Fitting an antibody to a helical face of an HU family protein

The site on the HU family DNA-binding protein of Dysgonomonas termitidis posed a problem of mixed chemistry. Its mostly helical surface placed oily side chains beside carboxylates, serines and a lysine, so an antibody Fv had to cover the nonpolar patches without depriving polar groups of partners. All structures and binding changes described here were computed from modelled interfaces, not measured.

Target sequence: MAKKKSEIDKLVSLAAKKAGVSQKYIADSLSPVLETIIEVLSGGNNITIQGFGSFQVKTMKERKSRNPKTGELIVLPERMVVKFKLTNGNPVK

Starting antibody: VH: EVQLQQPGPVLVKPGPSVKISCKASGFTVNAAFMHWVKQSHGKSLEWIGLVFSLFGLLYYNQQFKGKATLTVDTSSSTAYMDLNSLTSEDSAVYYCTRNRFVFFYFDVWGTGTTVTVSS VL: QIVLTQSPALMAASPGEKVTITCSVSSSVSTSGLHWYQQKSETSPKPWIYGTSNLASGVPVRFSGSGSGTSYSLTISSMEAEDAATYYCQQNDNYPYTFGGGTKLEIK

Numbering ran sequentially along each chain and followed no antibody scheme. Initially, the third heavy-chain loop, CDR-H3, lay against target Ser31 and Glu35. The other heavy-chain loops reached target Ile38, Glu39 and Met80, while the light chain met target Asp9, Lys24 and Asp28.

1. The first mutant had valine in place of heavy-chain Phe27, which grazed target Glu39, and serine in place of light-chain Tyr50, a framework residue that touched target Ala27 and hydrogen-bonded to Asp28. Predicted affinity fell sharply from that of the starting design, which remained the current lead. No reliable pose emerged, though serine was plausibly too short to reach the tyrosine's partners.

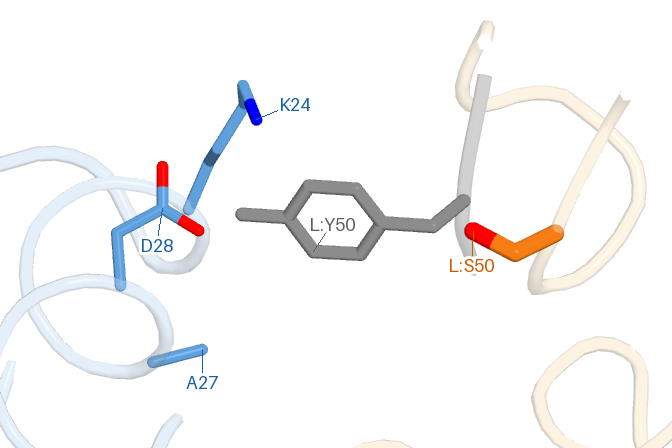
Serine (orange, new) in place of light-chain Tyr50 (gray, old), with target Lys24, Ala27 and Asp28 in blue. Here and below, any dashes link polar atoms that lie close in one sampled model; the discussion ignores those that don't recur across predictions.

2. Leucine in place of heavy-chain Asn99 was paired with isoleucine in place of light-chain Ser57. The old residues only brushed target Glu35 and Lys24, respectively. Predicted affinity fell steeply, and the complex could not be modelled with confidence. Such marginal contacts did not explain the loss.

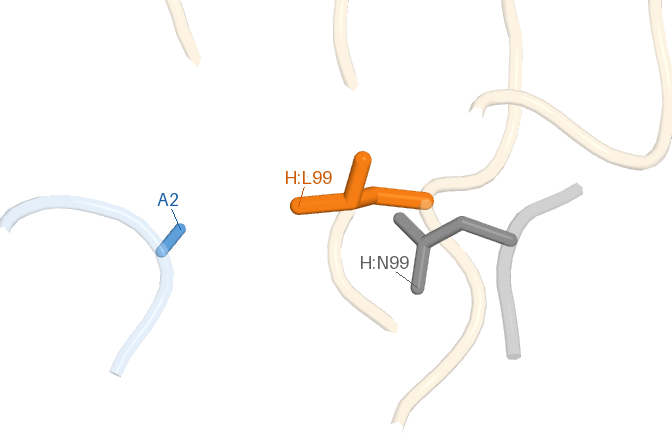
Leucine in place of heavy-chain Asn99, shown with target Ala2.

3. This mutant put histidine in place of light-chain Ser32, which touched and hydrogen-bonded to target Asp9, and glutamate in place of light-chain Asn94, which had no steady target contact. Predicted affinity fell. Histidine kept the serine's interactions and glutamate found no partner, leaving the cause unclear.

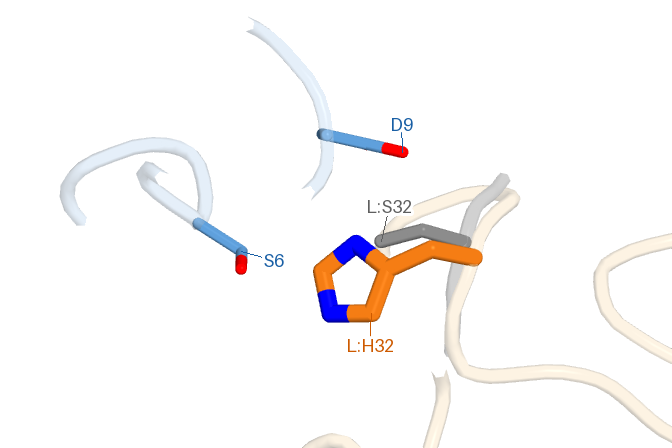
Histidine in place of light-chain Ser32, with target Ser6 and Asp9.

4. Arginine went in place of heavy-chain Thr28, which contacted target Glu39 and made a backbone hydrogen bond to it. Leucine went in place of heavy-chain Val102, which nestled among target Ile8, Ala27, Leu30 and Ser31, its backbone bonded to that serine. A large fall in predicted affinity followed, with no dependable pose. Either larger side chain may have crowded a close fit.

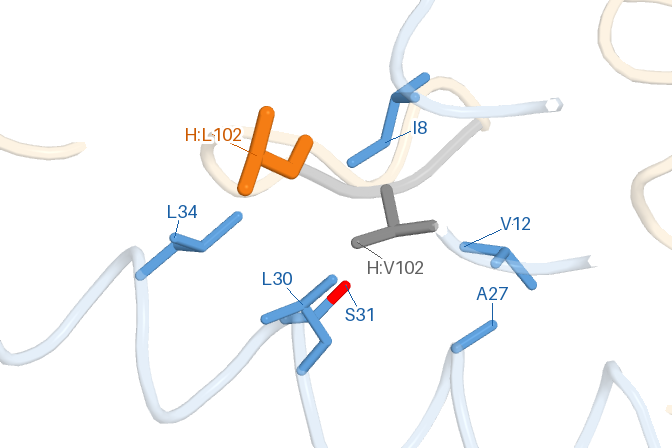
Leucine in place of heavy-chain Val102, overlaid on the earlier pose among target Ile8, Ala27, Leu30 and Ser31.

5. Next came phenylalanine in place of heavy-chain Leu54, which rested on target Ser42 and Met80, and methionine in place of light-chain Ala56, which skimmed target Lys24. Predicted affinity rose, and this mutant became the current lead. The CDR-H2 phenylalanine kept the leucine's partners and added target Ile38, Leu41 and Val82, whereas methionine still hardly reached target Lys24. Fuller coverage of a nonpolar patch was the likelier explanation, although neither replacement was tested alone. Meanwhile, light-chain Ser32 lost its packing against target Asp9, and light-chain Asn54 its hydrogen bond to the backbone of target Lys24.

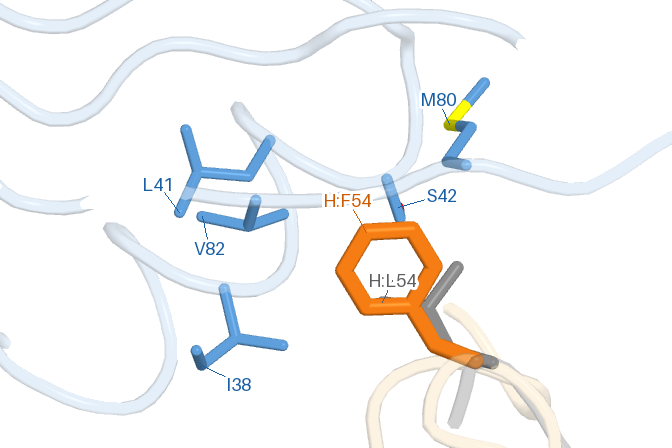
Phenylalanine in place of heavy-chain Leu54, with target Ile38, Leu41, Ser42, Met80 and Val82.

6. Serine in place of heavy-chain Arg100 accompanied asparagine in place of heavy-chain Phe101. The arginine touched target Ser31 and formed a salt bridge with Glu35; the phenylalanine covered target Leu34, Glu35 and Ile38, with a backbone hydrogen bond to Glu35. Predicted affinity fell heavily, and no convincing pose was found. Removing an ion pair and a nonpolar cover together probably undermined the centre of the interface.

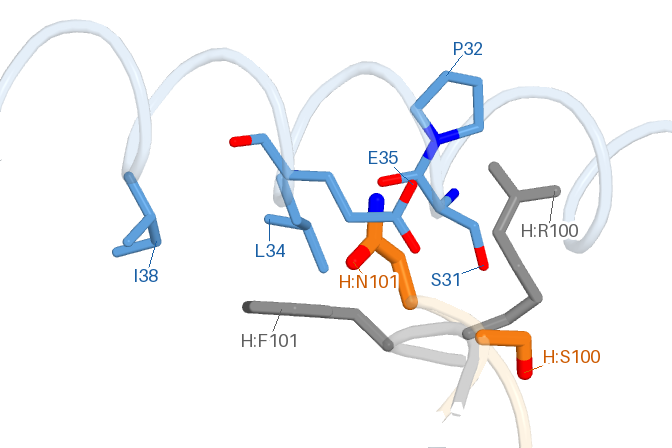
Serine and asparagine in place of heavy-chain Arg100 and Phe101, overlaid on the earlier pose with target Ser31, Leu34, Glu35 and Ile38.

7. Proline was tried in place of heavy-chain Phe54, the ring on the patch around target Leu41 and Met80, with valine in place of light-chain Asn54, which lay against target Lys24. Predicted affinity fell far below that of the current lead. The pose was uncertain, but proline would cover less surface and might have distorted the loop.

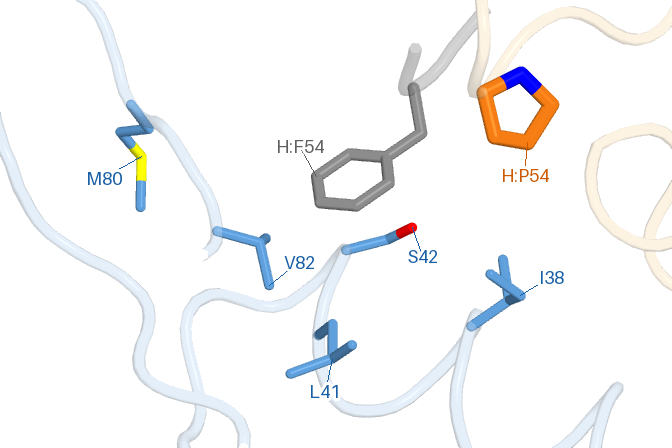
Proline in place of heavy-chain Phe54, with target Ile38, Leu41, Met80 and Val82.

8. This mutant carried alanine in place of heavy-chain Phe104, which grazed target Lys5, and lysine in place of light-chain Ser32, a hydrogen-bond partner of target Asp9. The fall in predicted affinity was large, and no trustworthy pose remained. The ring may have supported CDR-H3, or lysine may have been too long for the space.

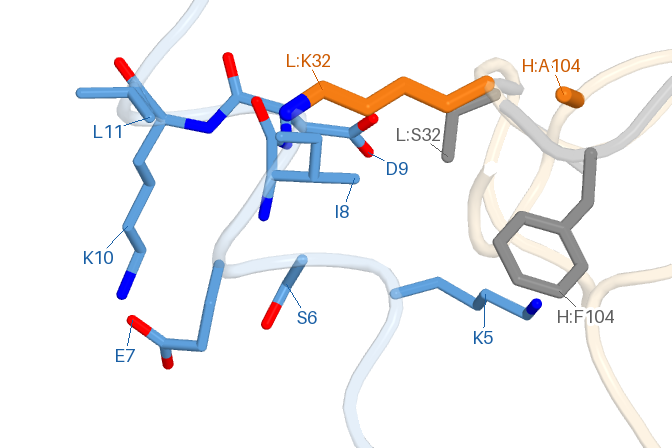
Alanine in place of heavy-chain Phe104 and lysine in place of light-chain Ser32, overlaid on the earlier pose with target Lys5 through Leu11.

9. Asparagine stood in place of heavy-chain Phe54, which covered the patch around target Met80, and arginine in place of heavy-chain Phe103, which touched target Ile8 and Val12. Predicted affinity fell sharply, with no reliable pose. Both replacements set polar groups against oily surfaces, where shedding water would probably bring little return.

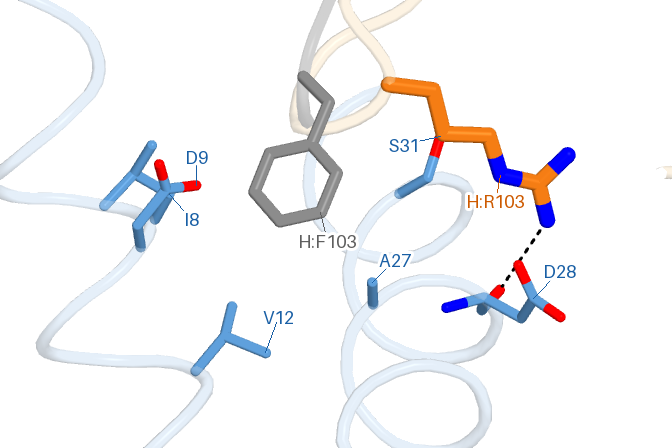
Arginine in place of heavy-chain Phe103, with target Ile8, Asp9 and Val12.

10. Glutamine in place of heavy-chain Asn30, which just reached target Ser42, came with lysine in place of light-chain Tyr50, which hydrogen-bonded to target Asp28. Predicted affinity fell. Glutamine gained a hydrogen bond to target Ser42, but lysine held no steady contact despite the nearby carboxylate. CDR-H3 gained contacts at target Ala27 and Ser31, while the other heavy-chain loops lost some at target Ile38, Glu39 and Val82. The missing tyrosine bond and this rearrangement may have outweighed the gains.

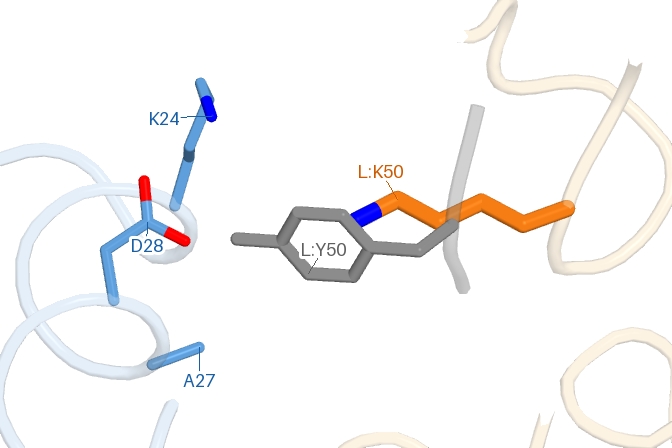
Lysine in place of light-chain Tyr50, with target Lys24, Ala27 and Asp28.

11. Leucine went in place of heavy-chain Phe101, which covered target Leu34, Glu35 and Ile38, and serine in place of light-chain Asn54, which touched target Lys24. Predicted affinity was essentially unchanged, so the current lead stayed. Leucine lost target Ile38 but kept the other contacts, including the backbone hydrogen bond, and serine still met target Lys24. An aromatic ring thus seemed dispensable at heavy-chain position 101.

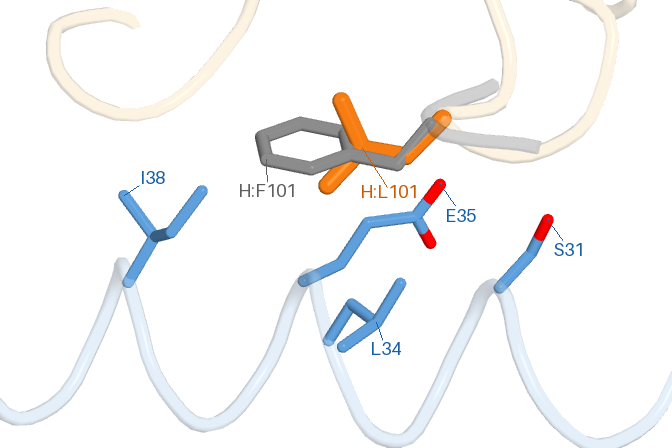
Leucine in place of heavy-chain Phe101, with target Leu34, Glu35 and Ile38.

12. Valine in place of heavy-chain Phe55, which lay on target Ile38 and Val82, was combined with tyrosine in place of heavy-chain Phe101, over target Leu34, Glu35 and Ile38. Predicted affinity held about level, and neither replacement was kept. Tyrosine preserved the old contacts, valine made no steady ones, and light-chain Ser32 again rested against target Asp9. Heavy-chain Phe55 perhaps contributed little, unless its loss was offset.

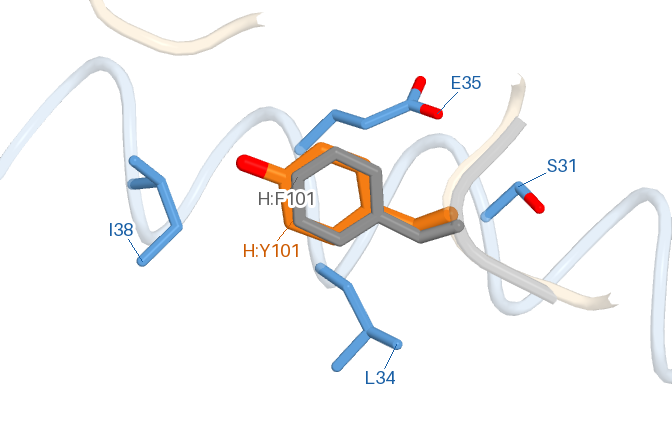
Tyrosine in place of heavy-chain Phe101, with target Leu34, Glu35 and Ile38.

13. This mutant had tyrosine in place of heavy-chain Arg100, the salt-bridge partner of target Glu35, and lysine in place of heavy-chain Phe103, which contacted target Ile8 and Val12. Predicted affinity fell steeply, and the antibody could not be placed confidently. The lost ion pair, a charge beside nonpolar residues, or both could have been responsible.

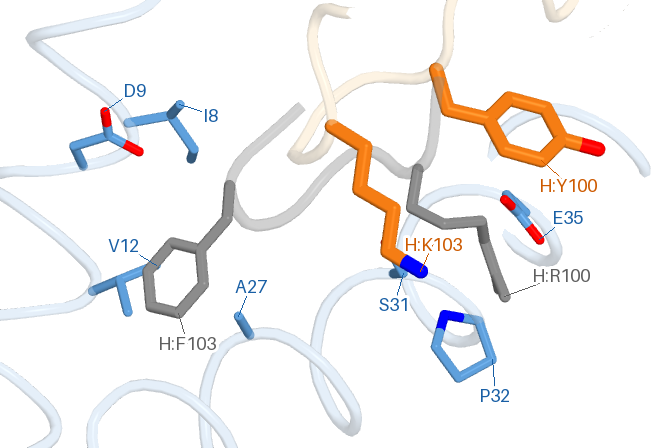
Tyrosine and lysine in place of heavy-chain Arg100 and Phe103, with target Ile8, Val12, Ser31 and Glu35.

14. Tyrosine was put in place of heavy-chain Phe103, on target Ile8 and Val12, and histidine in place of light-chain Asn54, beside target Lys24. Predicted affinity rose, and both replacements passed into the current lead. Tyrosine kept target Ile8, exchanged Val12 for Asp9 and hydrogen-bonded to that aspartate, while light-chain Ser32 lost its own bond to it. Histidine simply maintained contact with target Lys24. A ring bearing a hydroxyl plausibly suited this boundary between oily and acidic surface, though histidine's share could not be separated.

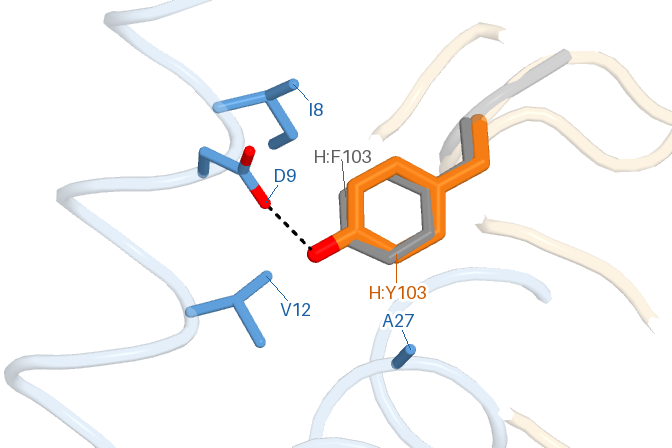
Tyrosine in place of heavy-chain Phe103, with target Ile8, Asp9, Val12 and Ala27.

15. Lysine in place of heavy-chain Phe101, which covered target Leu34, Glu35 and Ile38, joined arginine in place of heavy-chain Tyr103, which met target Ile8 and Asp9. There was a large fall in predicted affinity and no credible pose. Nearby carboxylates apparently could not compensate for putting charges where rings had covered nonpolar surface.

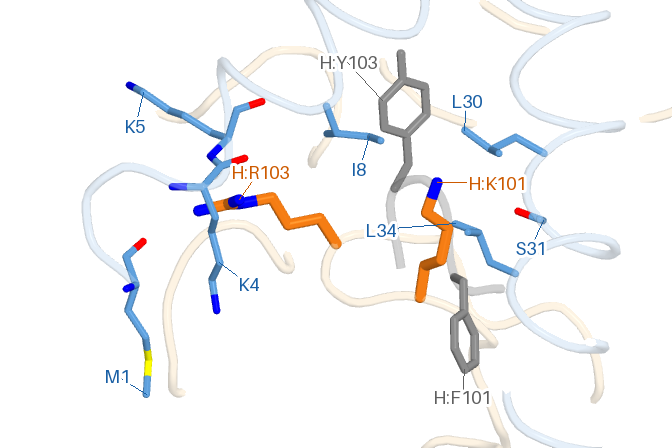
Lysine and arginine in place of heavy-chain Phe101 and Tyr103, overlaid on the earlier pose with target Ile8, Leu30, Ser31 and Leu34.

16. Glutamine went in place of heavy-chain Ala31, which sat against target Ile38 and Glu39, and leucine in place of heavy-chain Asn99, which brushed target Glu35. Predicted affinity fell greatly, leaving the pose unresolved. Glutamine may have been too bulky, but the same leucine appeared in mutant 2, suggesting that the asparagine helped shape CDR-H3.

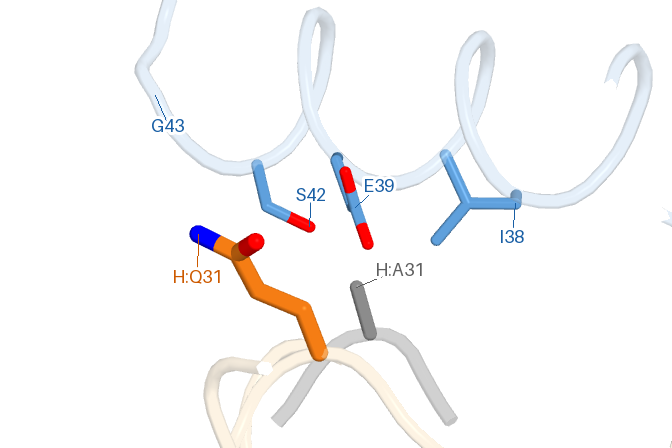
Glutamine in place of heavy-chain Ala31, with target Ile38, Glu39 and Ser42.

17. Here lysine stood in place of heavy-chain Arg100, which engaged target Ser31 and Glu35, and isoleucine in place of heavy-chain Tyr103, which engaged target Ile8 and Asp9. Predicted affinity fell sharply. Lysine retained only the salt bridge, and isoleucine touched only target Ala27. Heavy-chain Thr28, Phe101 and Val102 lost their backbone hydrogen bonds to target Glu39, Glu35 and Ser31, respectively. Bonds gained from heavy-chain Phe101 to target Ser31 and from light-chain Ser32 to target Asp9 suggested a shifted fit, which conserving the charge had not prevented.

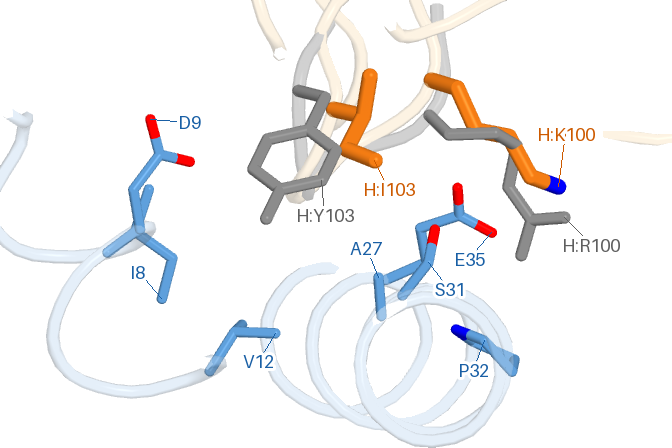
Lysine and isoleucine in place of heavy-chain Arg100 and Tyr103, with target Ile8, Asp9, Ala27, Ser31 and Glu35.

18. Aspartate in place of heavy-chain Phe101, over target Leu34, Glu35 and Ile38, was paired with threonine in place of light-chain Met56, which skimmed target Lys24. Predicted affinity fell by a wide margin, without a dependable pose. The likelier cause was a carboxylate set among oily residues and next to another negative charge.

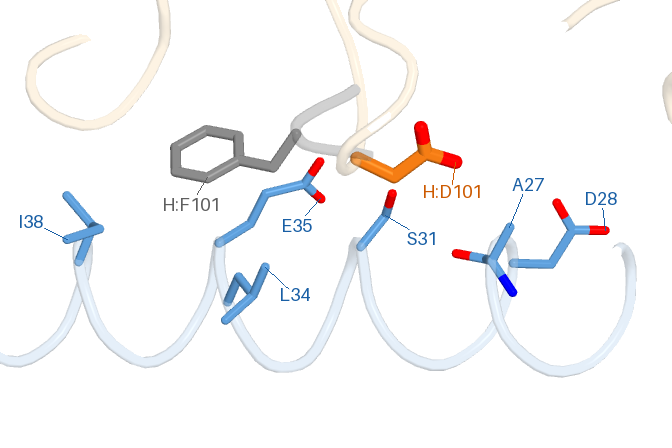
Aspartate in place of heavy-chain Phe101, overlaid on the earlier pose with target Leu34, Glu35 and Ile38.

Mutant 14 was the best design overall, with higher predicted affinity than the start and an interface modelled with moderate confidence. It carried phenylalanine in place of heavy-chain Leu54, tyrosine in place of heavy-chain Phe103, histidine in place of light-chain Asn54 and methionine in place of light-chain Ala56.

Final antibody: VH: EVQLQQPGPVLVKPGPSVKISCKASGFTVNAAFMHWVKQSHGKSLEWIGLVFSFFGLLYYNQQFKGKATLTVDTSSSTAYMDLNSLTSEDSAVYYCTRNRFVYFYFDVWGTGTTVTVSS VL: QIVLTQSPALMAASPGEKVTITCSVSSSVSTSGLHWYQQKSETSPKPWIYGTSHLMSGVPVRFSGSGSGTSYSLTISSMEAEDAATYYCQQNDNYPYTFGGGTKLEIK

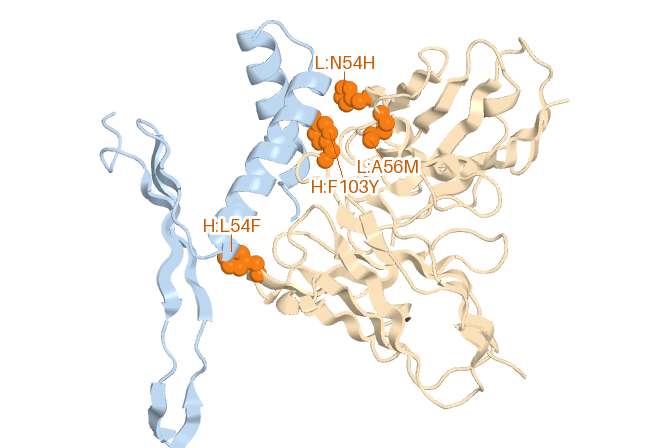
The whole final complex, with the target pale blue, the antibody pale orange and side chains that differ from the start as orange spheres.

Because replacements always came in pairs, the needs of single positions remained inferences. The predictions favored a large nonpolar ring at heavy-chain position 54, over target Leu41, Met80 and Val82. In heavy-chain CDR-H3 they favored arginine at 100 for target Glu35; phenylalanine, leucine or tyrosine at 101 over target Leu34; compact valine at 102 against target Ala27 and Leu30; and an aromatic residue at 103, preferably tyrosine, spanning target Ile8 and Asp9.

Around that core, the predictions favored keeping heavy-chain Thr28, Ala31 and Asn99, a small light-chain Ser32, and light-chain Tyr50 for its hydrogen bond to target Asp28. Heavy-chain position 55 and light-chain position 54 appeared more forgiving. The predictions argued against extra bulk at close contacts and against charged or small polar side chains on the nonpolar patches, even where a target carboxylate lay nearby.